Fitting a helical minibinder to a DUF4402 protein

How can a small helical protein get a grip on a surface made of strands and loops? Such a site mixes greasy side chains with hydroxyls, charges and exposed backbone, and any polar group that a binder covers must be compensated for the water it loses. That was the problem posed by our target, a DUF4402 domain-containing protein from Pseudoalteromonas.

The target sequence was: MKKMSLTALFISSLALSGQAIADDFMITKEKQPSRMLVLSSAGGLSTTEFSVLNIDLSDIPYGSKTGTITGVSYTSAGYADPSNETVELCFSRAYSTAPFKCIEINPNDSGNTATFNGEAFKAGISASIVHRVEATGNFHYAEPSRKESITFHYSTY

The starting binder, 64 residues long, was: SELEDFKKVLKIFLRAQAGAYPKNKKLTRKALKAAKKYKKKYPDNEKKVMVAQGAIDQLKTNLQ

Predicted structure:
């Protein structure tokens, strides 16, 4: 009667434990934009702001809650036909009341930009997605097509 | 007049929404106050009340 030794039964994987500490981090914010009031002659404007708050960093190790932007990813909604809508992605430095820089992006799109790379990452920074819609001659609401998101990619180097 | 009060709401709403200052909380709160006051003063003007409510909804998003 043989009690089997379990030699070499299933050495199938050596999951590399993921590196528990990384120099690269990301923070994702998602929001439902409000419906847009489109004025009869002035058109419509809608802004959704994505601020990095202290609570957003609660799971990030102490000492890794600040760094340098290495990329910003976005998912934009749409309010109108693309030919009648302009969308900007703007970045604001910590606690600033005005954007540092804006770039044009497409409605109903997802993408990545390096435009803000090198800016400080810390609580108090923000990005905004700004929509402008052309007037049609009548007051109306325009509905956003979907939720919007921003991911701040940063490095602690 | 009602029309003058409504034009004031649109003017300050547009200023609060303009360009680089959607984060101007002081101006946003002024615009909110004006829109809410219009709705309270002229509740039966359904079309303009709808516009004022739309402005309120957008301005609240700017304060989040």
């Amino acid at each position: 009667m043989k009690k089997m030794s379990l030699t070499a039964l299933f050495i199938s994987s050596l999951a590399l434990s993921g590196q528990a500490i990384a120099d690269d981090f990301m923070i994702t914010k998602e929001k439902q934009p409000s419906r847009m009031l489109v004025l009869s002659s002035a058109g419509g404007l809608s802004t959704t702001e994505f601020s990095v708050l202290n609570i957003d960093l609660s799971d990030i190790p102490y000492g890794s809650k600040t760094g340098t932007i290495t990329g910003v990813s976005y998912t934009s909604a749409g309010y109108a036909d693309p030919s009648n809508e302009t969308v900007e992605l703007c970045f604001s430095r910590a606690y600033s009341t005005a954007p540092f820089k804006c770039i044009e992006i497409n409605p109903n799109d997802s993408g990545n930009t390096a435009t803000f790379n090198g800016e400080a990452f810390k609580a108090g920074i923000s990005a905004s997605i700004v929509h402008r819609v052309e007037a049609t001659g009548n007051f109306h609401y325009a509905e956003p097509s979907r939720k919007e998101s921003i991911t701040f990619h940063y490095s602690t180097y | 007049s009602e029309l003058e009060d409504f034009k004031k709401v649109l003017k300050i709403f547009l200023r609060a929404q303009a360009g680089a200052y959607p984060k101007n909380k002081k101006l946003t709160r002024k615009a909110l106050k004006a829109a809410k006051k219009y709705k309270k003063k002229y509740p039966d003007n359904e079309k303009k009340v709808m516009v004022a409510q739309g402005a309120i909804d957008q301005l609240k998003t700017n304060l989040q």

All the structures and binding effects we will discuss were computed, and it would take experiments to confirm them. A script chose the mutations and placed each set in the best design so far, which I will call the current lead. At the outset that was the starting binder, for which no reliable binding arrangement was predicted.

The first design, carrying Phe6Thr, Lys23Phe and Thr61Ile, was predicted to lower affinity. It removed an aromatic ring from the binder's first helix, exchanged a loop charge for a ring, and made a third-helix position greasier. Neither version docked convincingly, so there were no contacts to explain the loss.

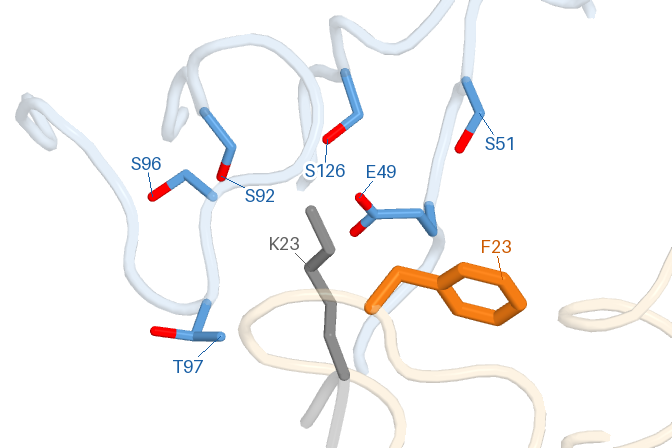
Lys23Phe near target Glu49, Ser92 and Ser96, with the old side chain gray, the new one orange and the target's residues blue. In every panel, a dashed line is a polar contact in that particular model; the discussion ignores those that don't recur across predictions.

It seemed that Pro22Leu, when placed in the current lead, was unfavorable to predicted binding. Replacing proline frees the backbone, and here it also put a larger greasy group in a binder loop. With the docking still uncertain, I cannot say whether either mattered.

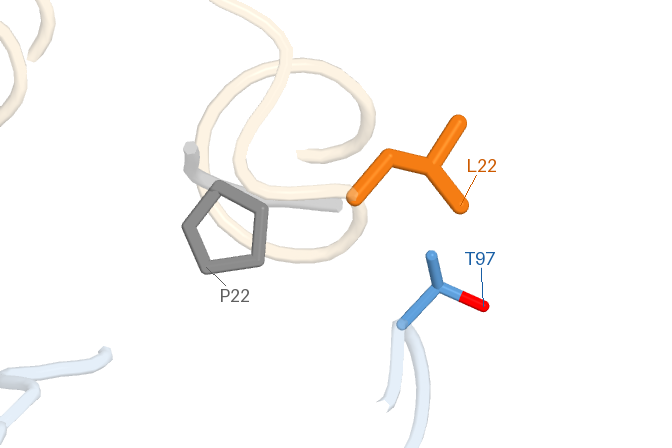
Pro22Leu near target Thr97, with the old binder superimposed on the new pose.

With Lys23Tyr, Gln53Arg and Gln58Phe, the binder was expected to bind less tightly. Its loop again lost a lysine, while two third-helix amides gave way to a charge and a ring. No dependable interface emerged to account for this, and we stayed with the starting sequence.

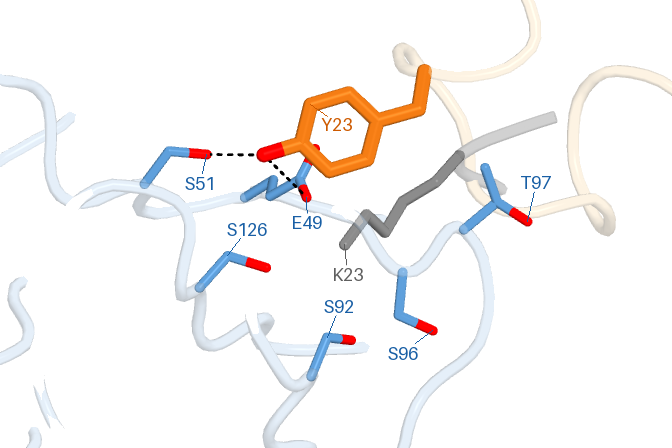
Lys23Tyr with target Glu49, Ser51, Ser92, Ser96, Thr97 and Ser126.

The computed effect of Leu10Gly on binding was negative. Glycine strips away a nonpolar side chain and tends to destabilize a helix, here the binder's first. Either could have contributed, although the placement on the target remained unresolved.

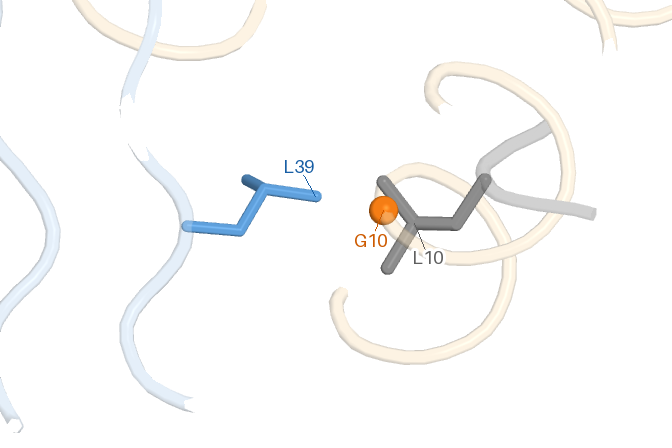
Leu10Gly beside target Leu39.

What Leu10Phe did to predicted binding, relative to the current lead, was improve it greatly. Where leucine had given no trustworthy docking, there was now a defined complex, with the binder's Phe10 resting against target Leu39. A broad ring can cover an exposed leucine and shield it from water. Taken with the glycine result, this suggested that the position rewarded nonpolar bulk. This design became the current lead.

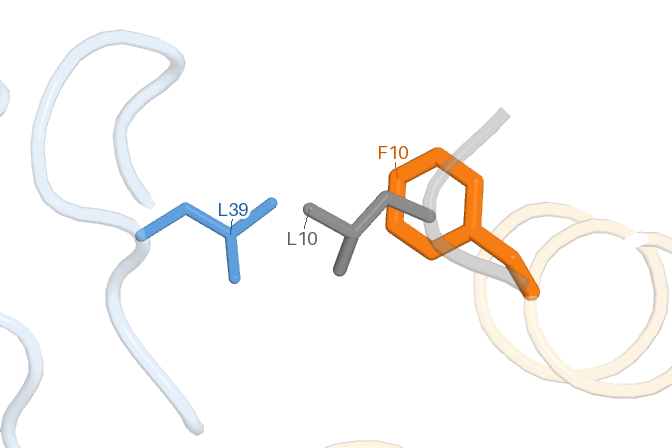
Leu10Phe beside target Leu39.

Next came Ala18Asn, Gly19His and Asp57Glu: a much worse binder, by prediction. Binder Ala18, in the first helix, had grazed target Leu45 and Thr47, and Gly19, in the following loop, had brushed Thr47 and Glu49. Asp57, in the third helix, had formed a salt bridge with target Arg35. After the mutations, the binder no longer had a credible placement. All three side chains grew, so crowding was plausible, but none could be singled out.

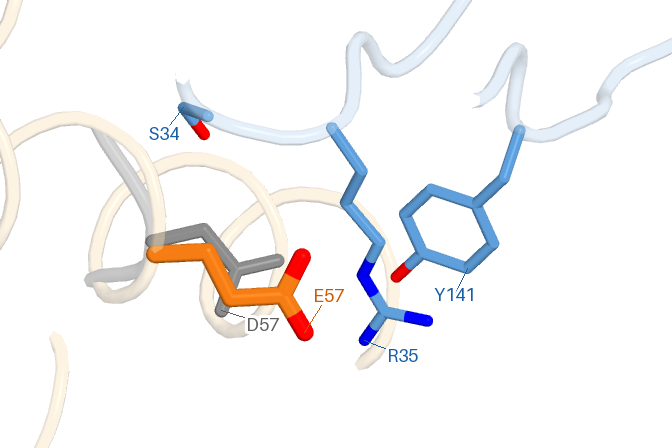
Asp57Glu near target Ser34, Arg35 and Tyr141, with the variant overlaid on the earlier design's pose.

The variant with Gln17Phe, Pro22Lys and Gln64Met was classed as strongly affinity-lowering in the predictions. Binder Gln17, in the first helix, had lain against target Leu45 and hydrogen-bonded to the backbone of Leu37 and Leu45, while its own backbone bonded to Thr47. Pro22 had rested on target Glu49, and the terminal Gln64 had engaged Lys31 and the backbone of Gln32. The variant lost its defined docking. Phenylalanine and methionine cannot reproduce an amide's hydrogen bonds, which offered a likely explanation, though the lysine may have contributed too.

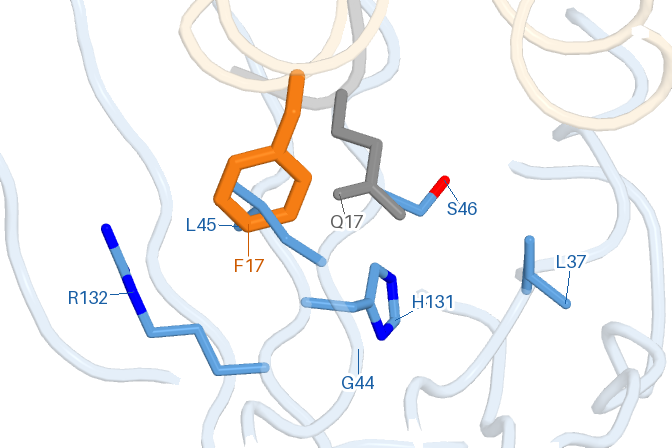
Gln17Phe near target Leu37, Gly44, Leu45 and Ser46, with the variant overlaid on the earlier design's pose.

Together, Gly19Tyr, Gln53Ile and Gln58Pro appeared highly unfavorable to modelled binding. Binder Gly19 had made only glancing contact, as had Gln53 with target Arg35 and Tyr141. Gln58, however, had hydrogen-bonded to target Ser46 and the Thr47 backbone, and through its own backbone to Ser34. Again the docking became uncertain. Proline lacks that side-chain amide and disrupts helices, but a tyrosine in place of glycine could also have been hard to accommodate.

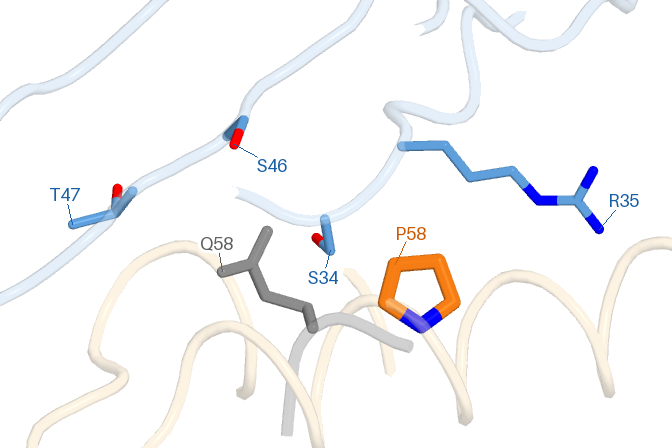
Gln58Pro with target Ser34, Arg35, Ser46 and Thr47.

With Ala20Asp, Pro22Ser and Thr61Asn, tighter binding was expected. In the binder's loop, Ser22 kept proline's contact with target Glu49 and added a hydrogen bond, as a hydroxyl readily does with a carboxylate. Neighboring Lys23 gained contact with Glu49 and bonded to the target's Ser96 backbone. In the third helix, Thr61 had leaned on target Pro33 and bonded to the Ser34 backbone, whereas Asn61 leaned on Ser34 and bonded to the Gln32 backbone. Binder Gln64 stopped resting on Lys31, and position 20 had no lasting contact either way. The richer polar pairing may explain the gain, and all three mutations entered the current lead.

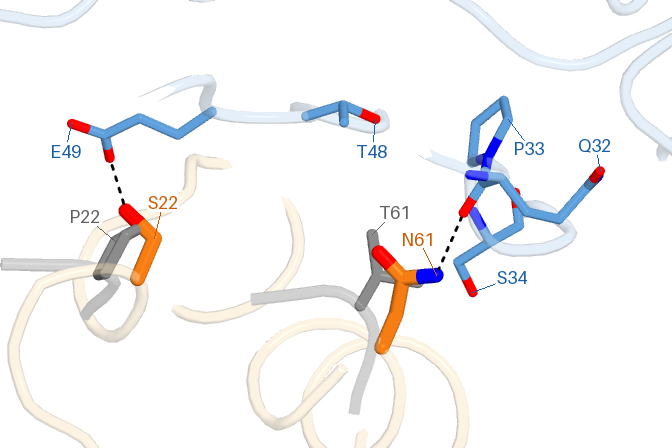
Thr61Asn and Pro22Ser with target Gln32, Pro33, Ser34, Thr48 and Glu49.

The predicted effect of Asn62Tyr was essentially neutral. Near the end of the binder's third helix, asparagine had made no persistent contact, and tyrosine merely skimmed target Thr47. Binder Lys23 traded a hydrogen bond to target Ser126 for one to Ser92, and Gln17 lost its backbone-to-backbone bond with Thr47. These small shifts apparently balanced out, and the mutation was not kept.

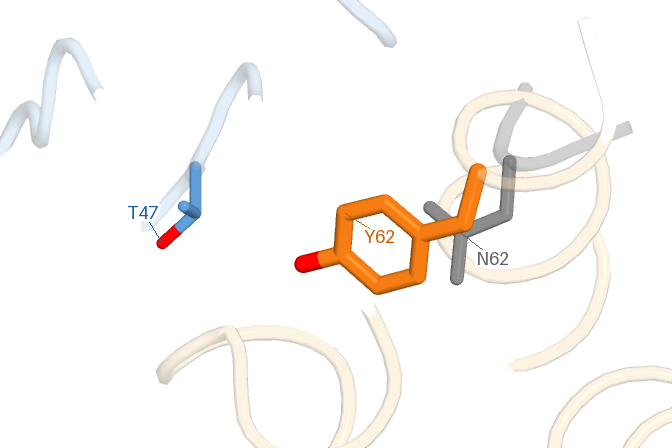
Asn62Tyr beside target Thr47.

What Pro43Lys, Lys48Phe and Asn62Tyr did to computed binding was reduce it. Tyr62 now settled against target Thr47, but binder Lys23 lost its bonds to Ser96 and Ser126, and Asp57 lay less snugly against Arg35. Positions 43 and 48, in a binder loop and the third helix, had no sustained target contact before or after. Since tyrosine alone had been neutral, I suspect an indirect effect of those mutations on the binder's shape.

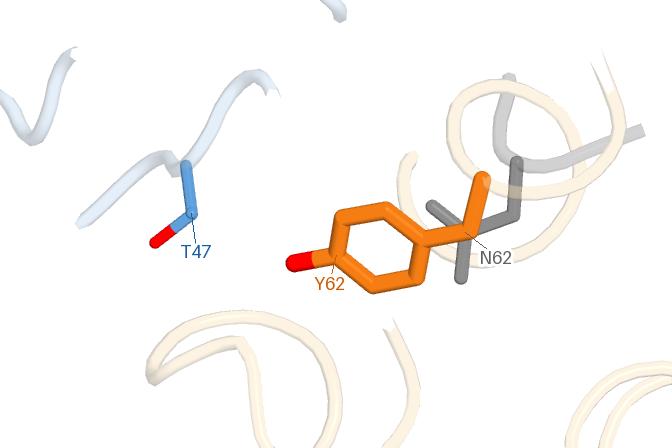
Asn62Tyr, from the triple variant, beside target Thr47.

Then Phe13Val: a far weaker predicted binder. From the first helix, Phe13 had covered target Leu37 and Leu39, whereas valine only just reached Leu37 and Tyr141. Binder Met50 also lost its packing against Leu37, and Asp57 its packing against Arg35. Valine is nonpolar, but it was probably too short to fill this space, and its branching close to the backbone suits helices poorly.

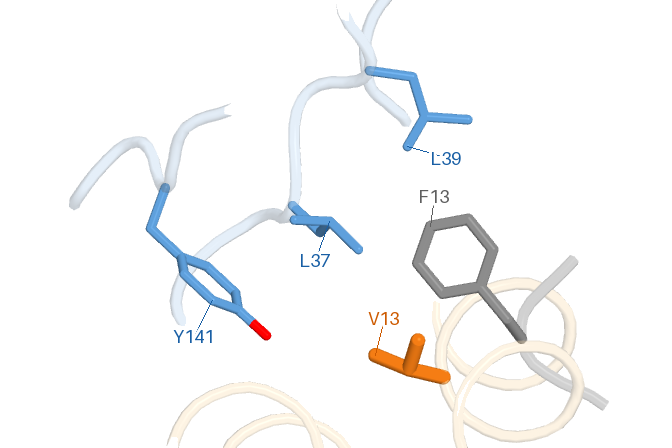
Phe13Val with target Leu37, Leu39 and Tyr141.

The combination of Phe13Leu, Val51Ala and Gly54Ala was predicted to lower affinity sharply. Binder Leu13 scarcely reached target Leu37. In the third helix, Val51 had lightly touched target Leu37, Leu39 and Phe139, and alanine kept only the Leu37 contact. Gly54 had skimmed Leu37 and Tyr141, while its new methyl group pressed on Leu37. Binder Met50 gained a backbone bond to Tyr141, but Met50, Asp57 and Asn61 all lost packing. Perhaps the methyl propped the surfaces apart while the smaller side chains left gaps, though this design could not separate those effects.

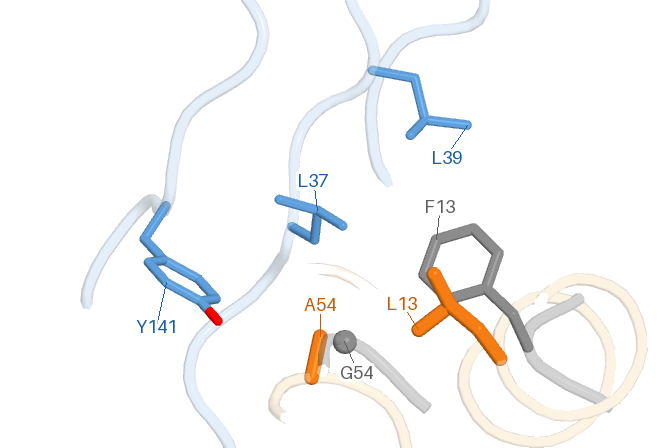
Phe13Leu and Gly54Ala with target Leu37, Leu39 and Tyr141.

It seemed that Asp57Tyr was very unfavorable to predicted binding. The binder's aspartate had lain against target Arg35, formed a salt bridge with it, and bonded through its backbone to Ser34. Tyrosine gave all this up to lie against Tyr141, and binder Lys23 lost its bond to Ser96. An aromatic contact was apparently a poor substitute for the charge pair.

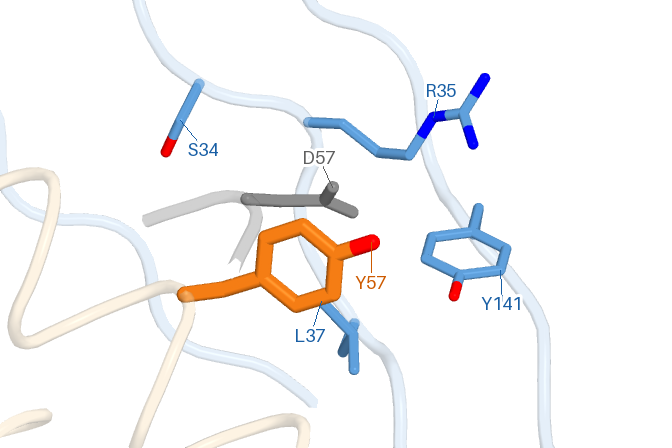
Asp57Tyr with target Ser34, Arg35, Leu37 and Tyr141.

With Phe13Leu, Ala31Tyr and Asn62Tyr, the binder was expected to hold on more tightly. This time Leu13 sat firmly against target Leu37, although it lacked phenylalanine's contact with Leu39, and Tyr62 rested on Thr47. Position 31, in the second helix, stayed out of regular contact. New hydrogen bonds joined the binder's Gly19 backbone to Thr47, its Lys23 to Ser92 and its Met50 backbone to Tyr141. Meanwhile, Asp57 lost its packing on Arg35 and Gln58 its bond to Ser46. No single mutation could claim the gain, but leucine was evidently acceptable at 13 in this setting, which cast suspicion on the earlier alanines at 51 and 54. All three mutations passed into the current lead.

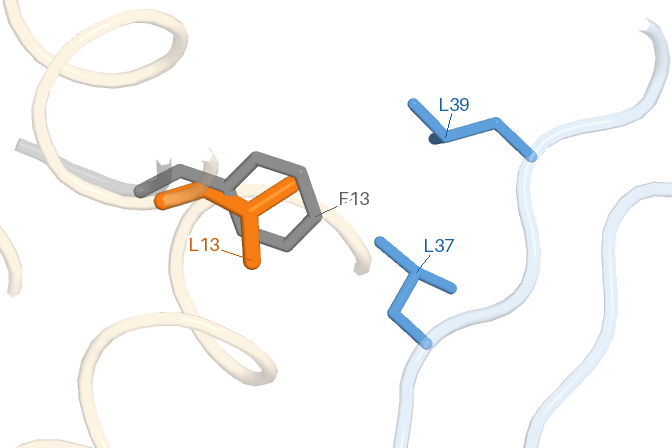
Phe13Leu with target Leu37 and Leu39.

The modelled effect of Asp57Thr was negative. The binder's threonine could lean on target Arg35, but the salt bridge and the backbone bond to Ser34 disappeared. Binder Gly54 gained a backbone bond to Tyr141, while Met50 slipped off Leu37. As with tyrosine, removing the negative charge probably cost more than the new contacts returned, so aspartate stayed.

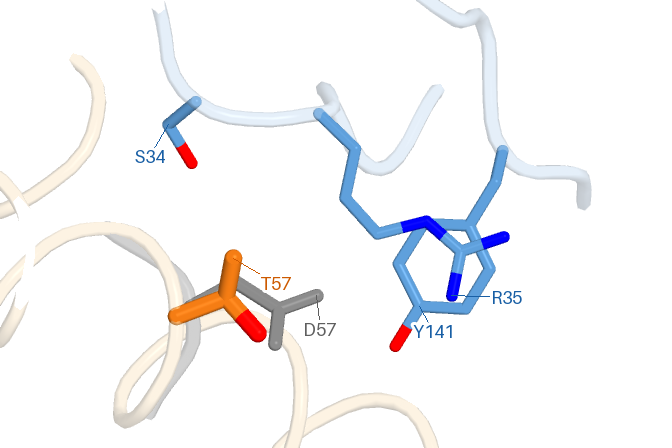
Asp57Thr with target Ser34, Arg35 and Tyr141.

The best design overall therefore combined Leu10Phe, Phe13Leu, Ala20Asp, Pro22Ser, Ala31Tyr, Thr61Asn and Asn62Tyr. It had a confidently modelled interface and far better predicted binding than the starting sequence.

Its sequence was: SELEDFKKVFKILLRAQAGDYSKNKKLTRKYLKAAKKYKKKYPDNEKKVMVAQGAIDQLKNYLQ

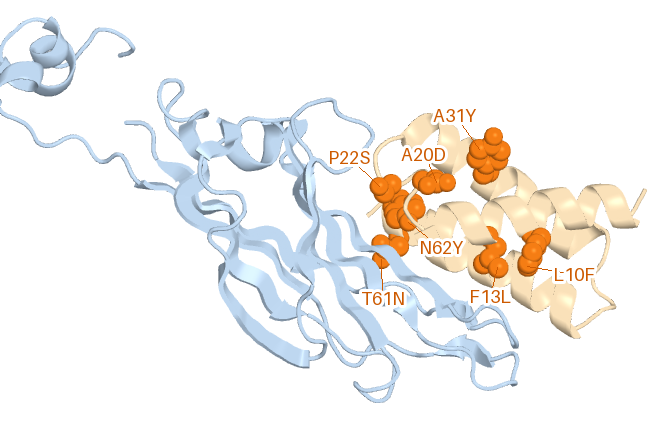
The whole final complex, with the target pale blue, the binder pale orange and the side chains that differ from the start as orange spheres.

So what did this target want from a binder? The predictions favored nonpolar cover for its Leu37, Leu39, Phe139 and Tyr141. The binder supplied this with an aromatic ring at 10 and a leucine or phenylalanine at 13, supported by Met50, Val51 and Lys47. Around that patch, they favored polar partners, most clearly Asp57 opposite target Arg35. The best design also used amides at 17, 58 and 61 to bond to target backbone, Ser22 to pair with Glu49, and Lys23 to reach Ser92 and Ser96. Tyr62 rested on target Thr47 but offered no predicted gain by itself.

The predictions argued against shrinking position 10, putting valine at 13, or removing the charge at 57. More tentatively, because these changes came in groups, they discouraged enlarging Gly19 or Gly54, trimming Val51, and replacing Gln17 or Gln58 with side chains that cannot form hydrogen bonds.